Side-chain substitutions in an antibody Fv directed at HPr

The target was the phosphocarrier protein HPr: MKNIIVHVPFEEGLHARPASEITKLCQKFVSDITFIKDTTQIDPKSILGILTLGAGKGDEIRVEVSGEDEEEAVKAIEEFFKEA

The starting Fv, with heavy and light chains each numbered sequentially, was: VH: QVQLVESGGGVVRPGRSLRLSCAASGFTFSKYYFNWVRQAPGKGLEWVAYISTGGSIKYYRDSVKGRFTISRDDSKNTLYLQMNSLRTEDTAVYYCARQPYLTIDPDGNVSRTVVWGLGTTVTVSS VL: DIVMTQSPLSLSVTPGEPASISCRSSQSLLVSDGINLLDWYLQKPGHSPQLLIYLASNRYSGVPDRFSGSGSGTEYTLKISRVEAEDVGVYYCMQLSPLSTTFGQGTKLEIK

Predicted complex (target, then binder):
Amino acid sequence: MKNIIVHVPFEEGLHARPASEITKLCQKFVSDITFIKDTTQIDPKSILGILTLGAGKGDEIRVEVSGEDEEEAVKAIEEFFKEA
Amino acid sequence: QVQLVESGGGVVRPGRSLRLSCAASGFTFSKYYFNWVRQAPGKGLEWVAYISTGGSIKYYRDSVKGRFTISRDDSKNTLYLQMNSLRTEDTAVYYCARQPYLTIDPDGNVSRTVVWGLGTTVTVSS
Amino acid sequence: DIVMTQSPLSLSVTPGEPASISCRSSQSLLVSDGINLLDWYLQKPGHSPQLLIYLASNRYSGVPDRFSGSGSGTEYTLKISRVEAEDVGVYYCMQLSPLSTTFGQGTKLEIK
Repeated sequence: MKNIIVHVPFEEGLHARPASEITKLCQKFVSDITFIKDTTQIDPKSILGILTLGAGKGDEIRVEVSGEDEEEAVKAIEEFFKEA
Repeated sequence: QVQLVESGGGVVRPGRSLRLSCAASGFTFSKYYFNWVRQAPGKGLEWVAYISTGGSIKYYRDSVKGRFTISRDDSKNTLYLQMNSLRTEDTAVYYCARQPYLTIDPDGNVSRTVVWGLGTTVTVSS
Repeated sequence: DIVMTQSPLSLSVTPGEPASISCRSSQSLLVSDGINLLDWYLQKPGHSPQLLIYLASNRYSGVPDRFSGSGSGTEYTLKISRVEAEDVGVYYCMQLSPLSTTFGQGTKLEIK
């Protein structure tokens, strides 16, 4: 299992296009992925999960990834959140 | 064709256990998250439990927490509901439901698909 | 939990006439981009629930165009422009939060 912290760089937060893009990215991996904000945990492979998280710009998200492609998934997720 | 088929229902006395199964076919099971939903005789639909695509996130309605456990075995394309310490108020038809991925078409429109099983009946009576 | 309240709970309609069912949520279901996290289901007698309208206003594949959904925030409406005999059953609204998915009480539609 890998564990990282990311910050939401998008002016609109994790809504609309960023929500769609991160969902599609996470769906490329077989690893089990969890996004955690405060006490809320969601599955980012569902756009409904992302929208329910309600993450705005600057919010901190803890990302847990476990599976055979966890290294690649973590790198991709980190890169996504860096490119605001 | 996409299918969900529940089994494992029956008649039991209060305090006993049952394990429901939901067999899936016609789609890639591991890409979806699932719910169990129940319906008591003559009553409306009531959500029971949720399990994420990876199986690490599970949620339960308060009245079943600590008694019911949702699980999945992706190698068998099967969803489970272990029901312990059953009560008469747990009497219902139990459905498994595939919660859809939202899909985005080339024009950016969001859409959904949803699949429900046929249900299995659980009766808890003395 | 988000409480979903439907009205009416029962509806008796003459074939060919319109029907309207409302659903109110205790919290707004509107998220950004105008997306409302609300579905409408029909459960026909002896069958499992089937999706009619998703995200408040979108007809699901194969659903006749006499069905339409509208609303936003905390108030939603399902309309049937001309009720047919095959429309008999119980209609449910459902809010889509994976954290606390909940249904309305249901609206039973019958033919006079």

All structures and outcomes here were computed rather than measured, and real binding may differ.

Round 1. Heavy Y33→E was combined with light L37→Y and L96→V. The tyrosine had rested against target S46, while light L96 met target L48 and light L37 grazed it. One would expect this variant to bind far more weakly than the starting design. It had no reliable modelled pose, and no single substitution could be blamed.

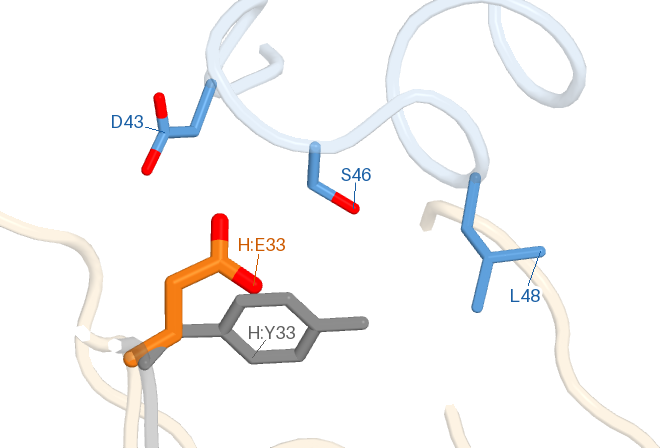
Heavy Y33→E laid onto the earlier pose near target D43, S46 and L48, with the old side chain gray, the new orange and target residues blue. In every panel, a dashed line is a polar contact in that particular model; the text goes by what most predictions agree on, which may be fewer bonds.

Round 2. Heavy Y33→R, beside target S46, accompanied light S32→G and D33→K. Light S32 had touched target H15, and light D33 had hydrogen-bonded to the backbone of target A16. The predicted strength of binding shrank greatly. The model could not place the variant confidently, leaving the cause open.

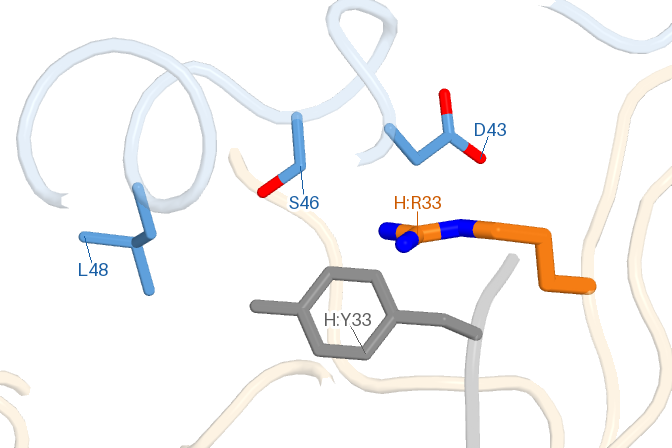
Heavy Y33→R with target D43, S46 and L48.

Round 3. Heavy G54→H and I57→L came with light D33→I. The glycine had skirted target D32, heavy I57 had covered target T34, Q41, I42 and D43, and light D33 had bonded to target A16. Following these substitutions, the Fv was predicted to bind far more weakly. No dependable structure emerged to separate their effects.

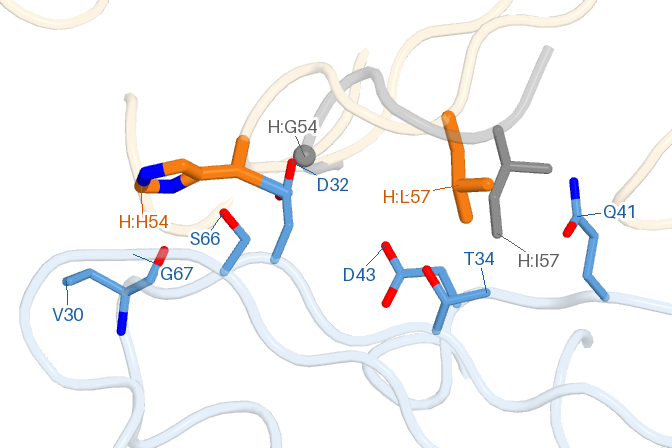
Heavy I57→L and G54→H among target residues including D32, T34, Q41 and D43.

Round 4. Heavy S52→I replaced a small CDR-H2 side chain lying against target D43. One would expect much looser binding than with the starting design. The pose was uncertain, but a branched hydrocarbon may have been too bulky beside the aspartate.

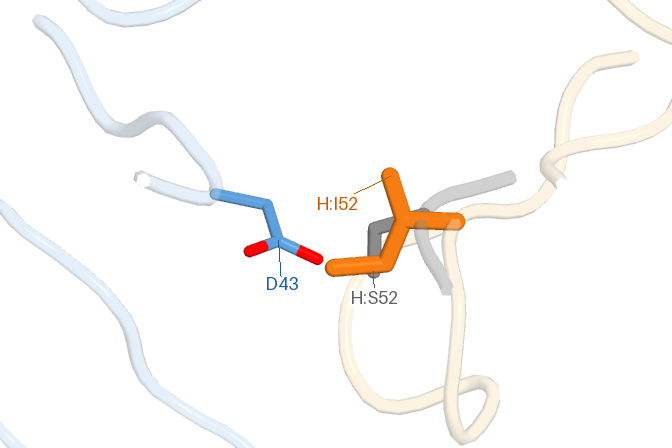
Heavy S52→I beside target D43.

Round 5. Heavy Y101→K was joined by light D33→F and P98→V. The tyrosine had lacked a steady partner, whereas light D33 had bonded to target A16 and the proline had met target T52. Computed affinity fell steeply. Without a trustworthy pose, contacts could not explain why.

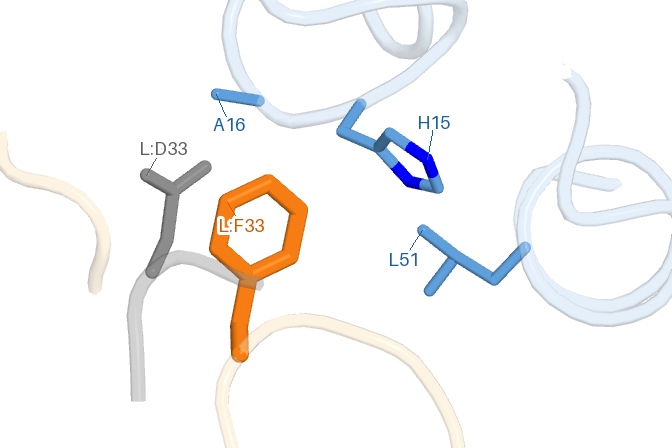
Light D33→F with target H15, A16 and L51.

Round 6. Heavy Y33→E alone replaced the CDR-H1 ring resting on target S46. Following this substitution, the Fv was predicted to bind far more strongly, and it became the best design so far. The glutamate hydrogen-bonded to target S46, which apparently outweighed the like charge of nearby target D43. The loss in round 1 therefore probably involved one or both light substitutions.

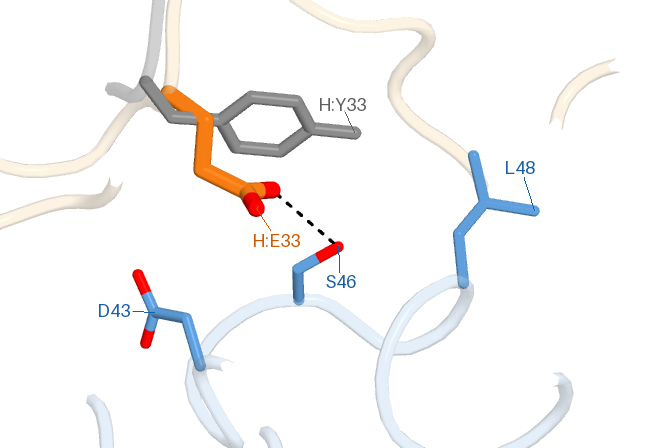
Heavy Y33→E with target D43, S46 and L48.

Round 7. Heavy L102→I altered the CDR-H3 residue lying on target I47 and L48. One would expect about the same affinity as for the best design so far, and leucine was kept. Isoleucine met the same two residues, suggesting that this hydrophobic patch accepted either isomer. Heavy Y101 gained a hydrogen bond to target Q27 without evident net benefit.

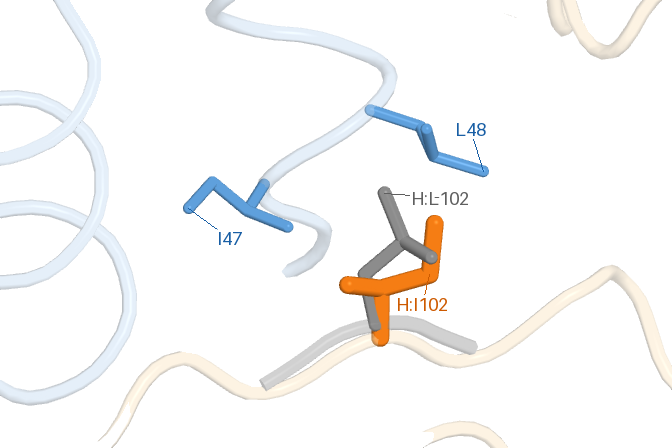
Heavy L102→I with target I47 and L48.

Round 8. Heavy I57→N changed the CDR-H2 residue spanning target T34, Q41, I42 and D43. Modelled binding strength dropped sharply. Asparagine hydrogen-bonded to target T34 but gave up the broad packing, while heavy Y101 again bonded to target Q27. A polar contact was probably poor compensation for nonpolar coverage of the target's strands.

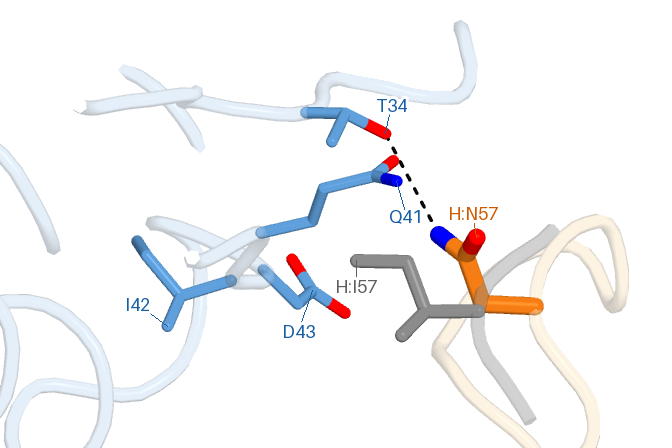
Heavy I57→N with target T34, Q41, I42 and D43.

Round 9. Heavy S52→A, light S32→Y and light S97→H replaced serines that had touched target D43, H15 and, marginally, T52, respectively. Afterwards the Fv was expected to bind far more weakly. Alanine and histidine packed against those same partners, and tyrosine extended from target H15 to bond with the backbone of target A55 and G56. Heavy S56, however, lost its hydrogen bond to target D32. That may have contributed, although the contacts did not readily explain so large a decline.

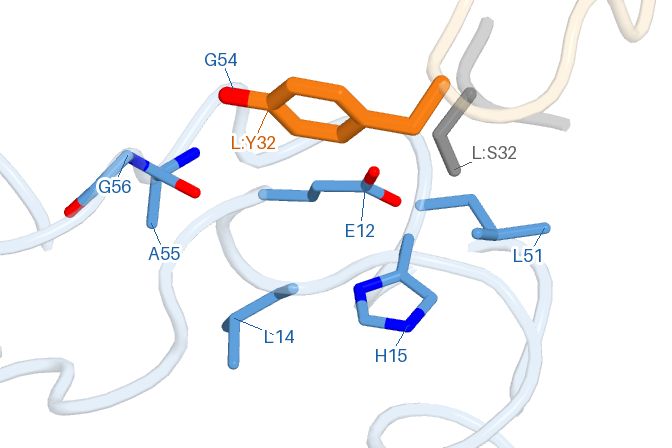
Light S32→Y among target residues including H15, G54, A55 and G56.

Round 10. Heavy G54→K and L102→F were made together. Glycine had scarcely reached target D32, and leucine had covered target I47 and L48. One would expect this variant to bind far more tightly, and both substitutions were carried forward. Lysine lay against target D32 and hydrogen-bonded to the backbone of target V30. Phenylalanine added target L51 to the hydrophobic contacts, and heavy Y101 bonded to target Q27. Either substitution could have supplied the gain.

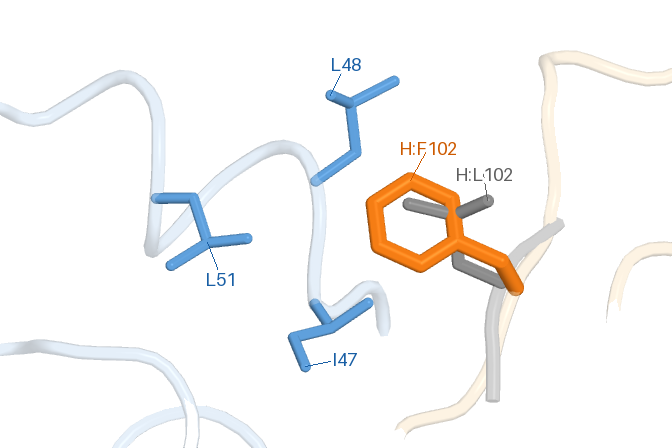
Heavy L102→F with target I47, L48 and L51.

Round 11. Heavy F102→L removed the ring from target I47, L48 and L51. Predicted binding strength shrank greatly relative to the best design so far. Leucine fell short of target L51, and the bond between heavy Y101 and target Q27 disappeared. In this background, the ring's wider reach across the helix seemed important.

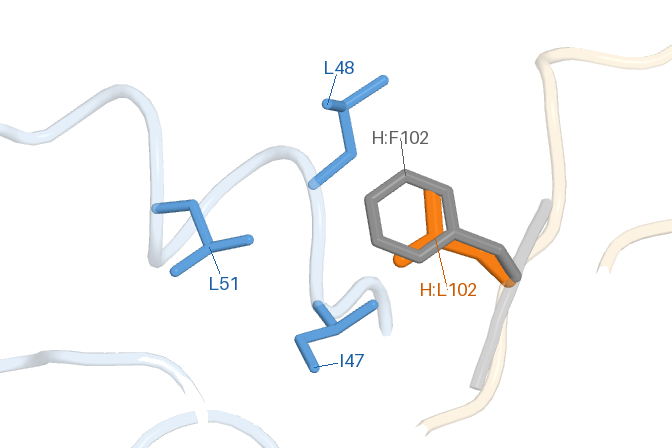
Heavy F102→L with target I47, L48 and L51.

Round 12. Heavy K54→G was paired with heavy P106→D. Lysine had engaged target V30 and D32, while proline had only brushed target R17. Following these substitutions, the Fv was predicted to bind more weakly. Glycine lost the backbone bond, and aspartate merely grazed target R17 and K24, making the missing lysine the likelier cause.

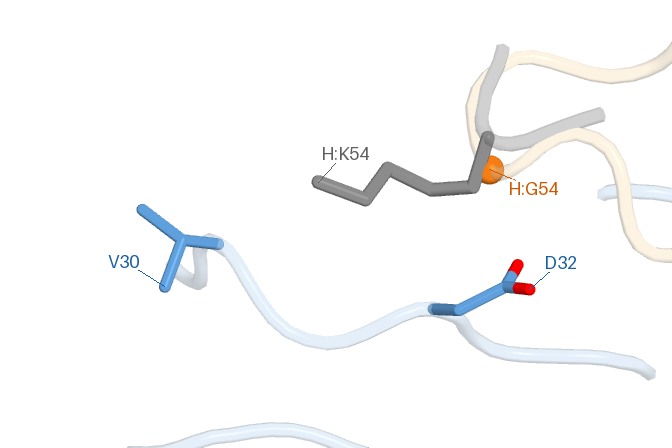
Heavy K54→G with target V30 and D32.

Round 13. Heavy K54→G alone removed the side chain engaging target V30 and D32. One would again expect weaker binding than with the best design so far. Glycine hardly touched target D32. This isolated a contribution from lysine, whose length and positive charge plausibly suited a backbone carbonyl beside an acidic residue.

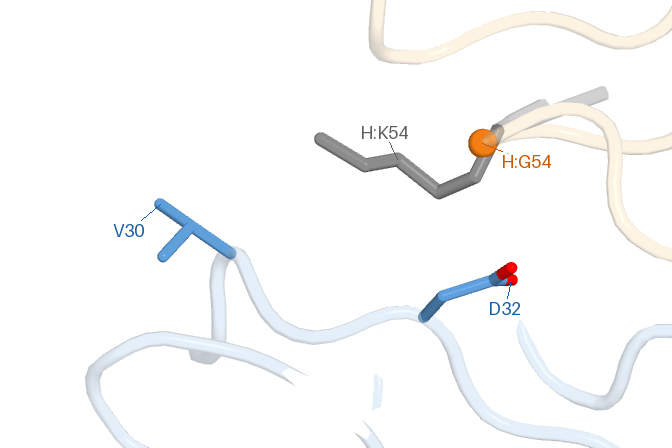
Heavy K54→G beside target V30 and D32.

Round 14. Light S32→L and D33→H altered CDR-L1. Both old residues had touched target H15, and the aspartate had also bonded to the backbone of target A16 while lying near the like charge of target E12. Computed binding strength declined. Leucine met target G13 and H15, histidine met target E12 and H15, and light I35 reached target L51. The backbone bond vanished, as did that from heavy Y101 to target Q27, perhaps costing more than the new packing and relief of repulsion returned.

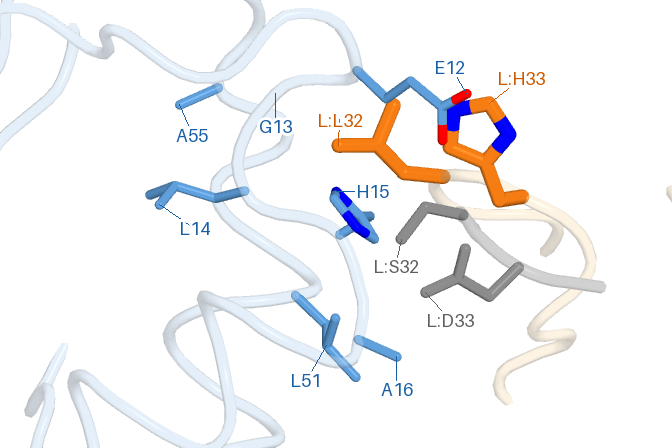
Light D33→H and S32→L among target residues including E12, G13, H15 and A16.

Round 15. Heavy F102→L and R112→Y accompanied light L96→P. Phenylalanine had covered target I47, L48 and L51, arginine had lacked a steady contact, and light L96 had rested on target L48. Following these substitutions, the Fv was predicted to bind more strongly, and all three were retained. Proline kept the contact with target L48, which tyrosine just brushed. Heavy L102 missed target L51, heavy I104 left target I47, and light S32 and D33 left target H15, so the contacts did not explain the gain. Since heavy F102→L alone had been costly, one or both companion substitutions presumably compensated.

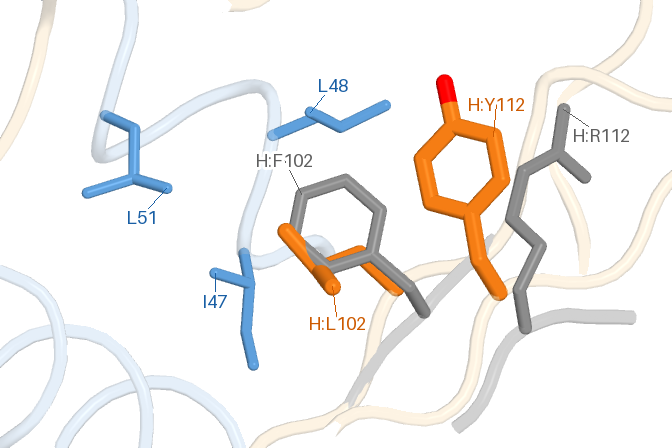
Heavy F102→L and R112→Y with target I47, L48 and L51.

Round 16. Heavy S52→H and Q99→I came with light L99→S. The old serine had met target D43, the glutamine had grazed target L48, and the leucine had rested on target T40. One would expect far weaker binding than with the best design so far. Histidine still touched target D43, but heavy T53 lost its backbone hydrogen bond and packing there, possibly through crowding. Heavy I99 remained peripheral, light S99 had no steady partner, and heavy Y101 released target Q27. New packing of heavy I104 on target I47 and light P98 on target L48 apparently could not offset these losses.

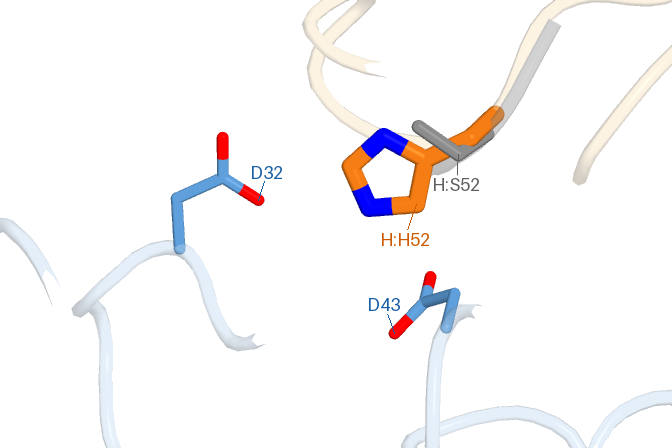
Heavy S52→H with target D32 and D43.

The best design overall came from round 15 and was predicted to bind far more tightly than the start. It carried heavy Y33→E, G54→K and R112→Y and light L96→P: VH: QVQLVESGGGVVRPGRSLRLSCAASGFTFSKYEFNWVRQAPGKGLEWVAYISTKGSIKYYRDSVKGRFTISRDDSKNTLYLQMNSLRTEDTAVYYCARQPYLTIDPDGNVSYTVVWGLGTTVTVSS VL: DIVMTQSPLSLSVTPGEPASISCRSSQSLLVSDGINLLDWYLQKPGHSPQLLIYLASNRYSGVPDRFSGSGSGTEYTLKISRVEAEDVGVYYCMQPSPLSTTFGQGTKLEIK

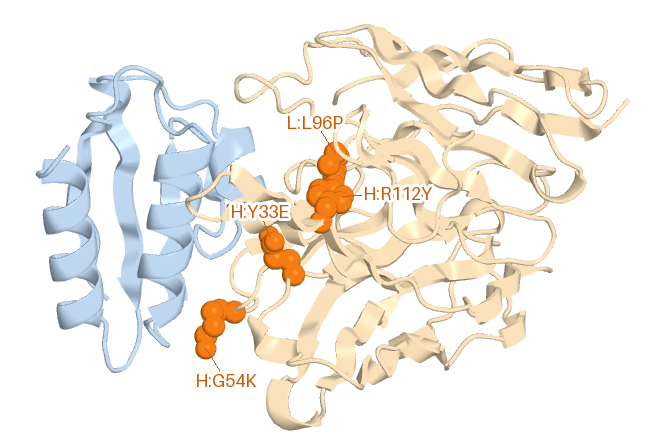
The final complex, with the target pale blue, the Fv pale orange and side chains differing from the start as orange spheres.

Around target D43 and S46, the predictions favored a hydrogen-bonding glutamate at heavy 33 and a small serine at heavy 52, with heavy T53 bonded to the aspartate. Along the neighboring strands, they favored hydrophobic isoleucine at heavy 57 and a lysine at heavy 54 long enough to reach the backbone of target V30. The target's helical patch of I47, L48 and L51 suited nonpolar partners at heavy 102 and light 31, 37 and 96. Phenylalanine was preferred at heavy 102 in direct comparison, although leucine served well alongside heavy Y112 and light P96.

The predictions argued against bulk at heavy 52, a small polar residue at heavy 57 and glycine at heavy 54. Variants altering light S32 or D33 also fared worse, although neither was changed alone. Added contacts did not reliably raise predicted affinity when existing packing or hydrogen bonds were given up.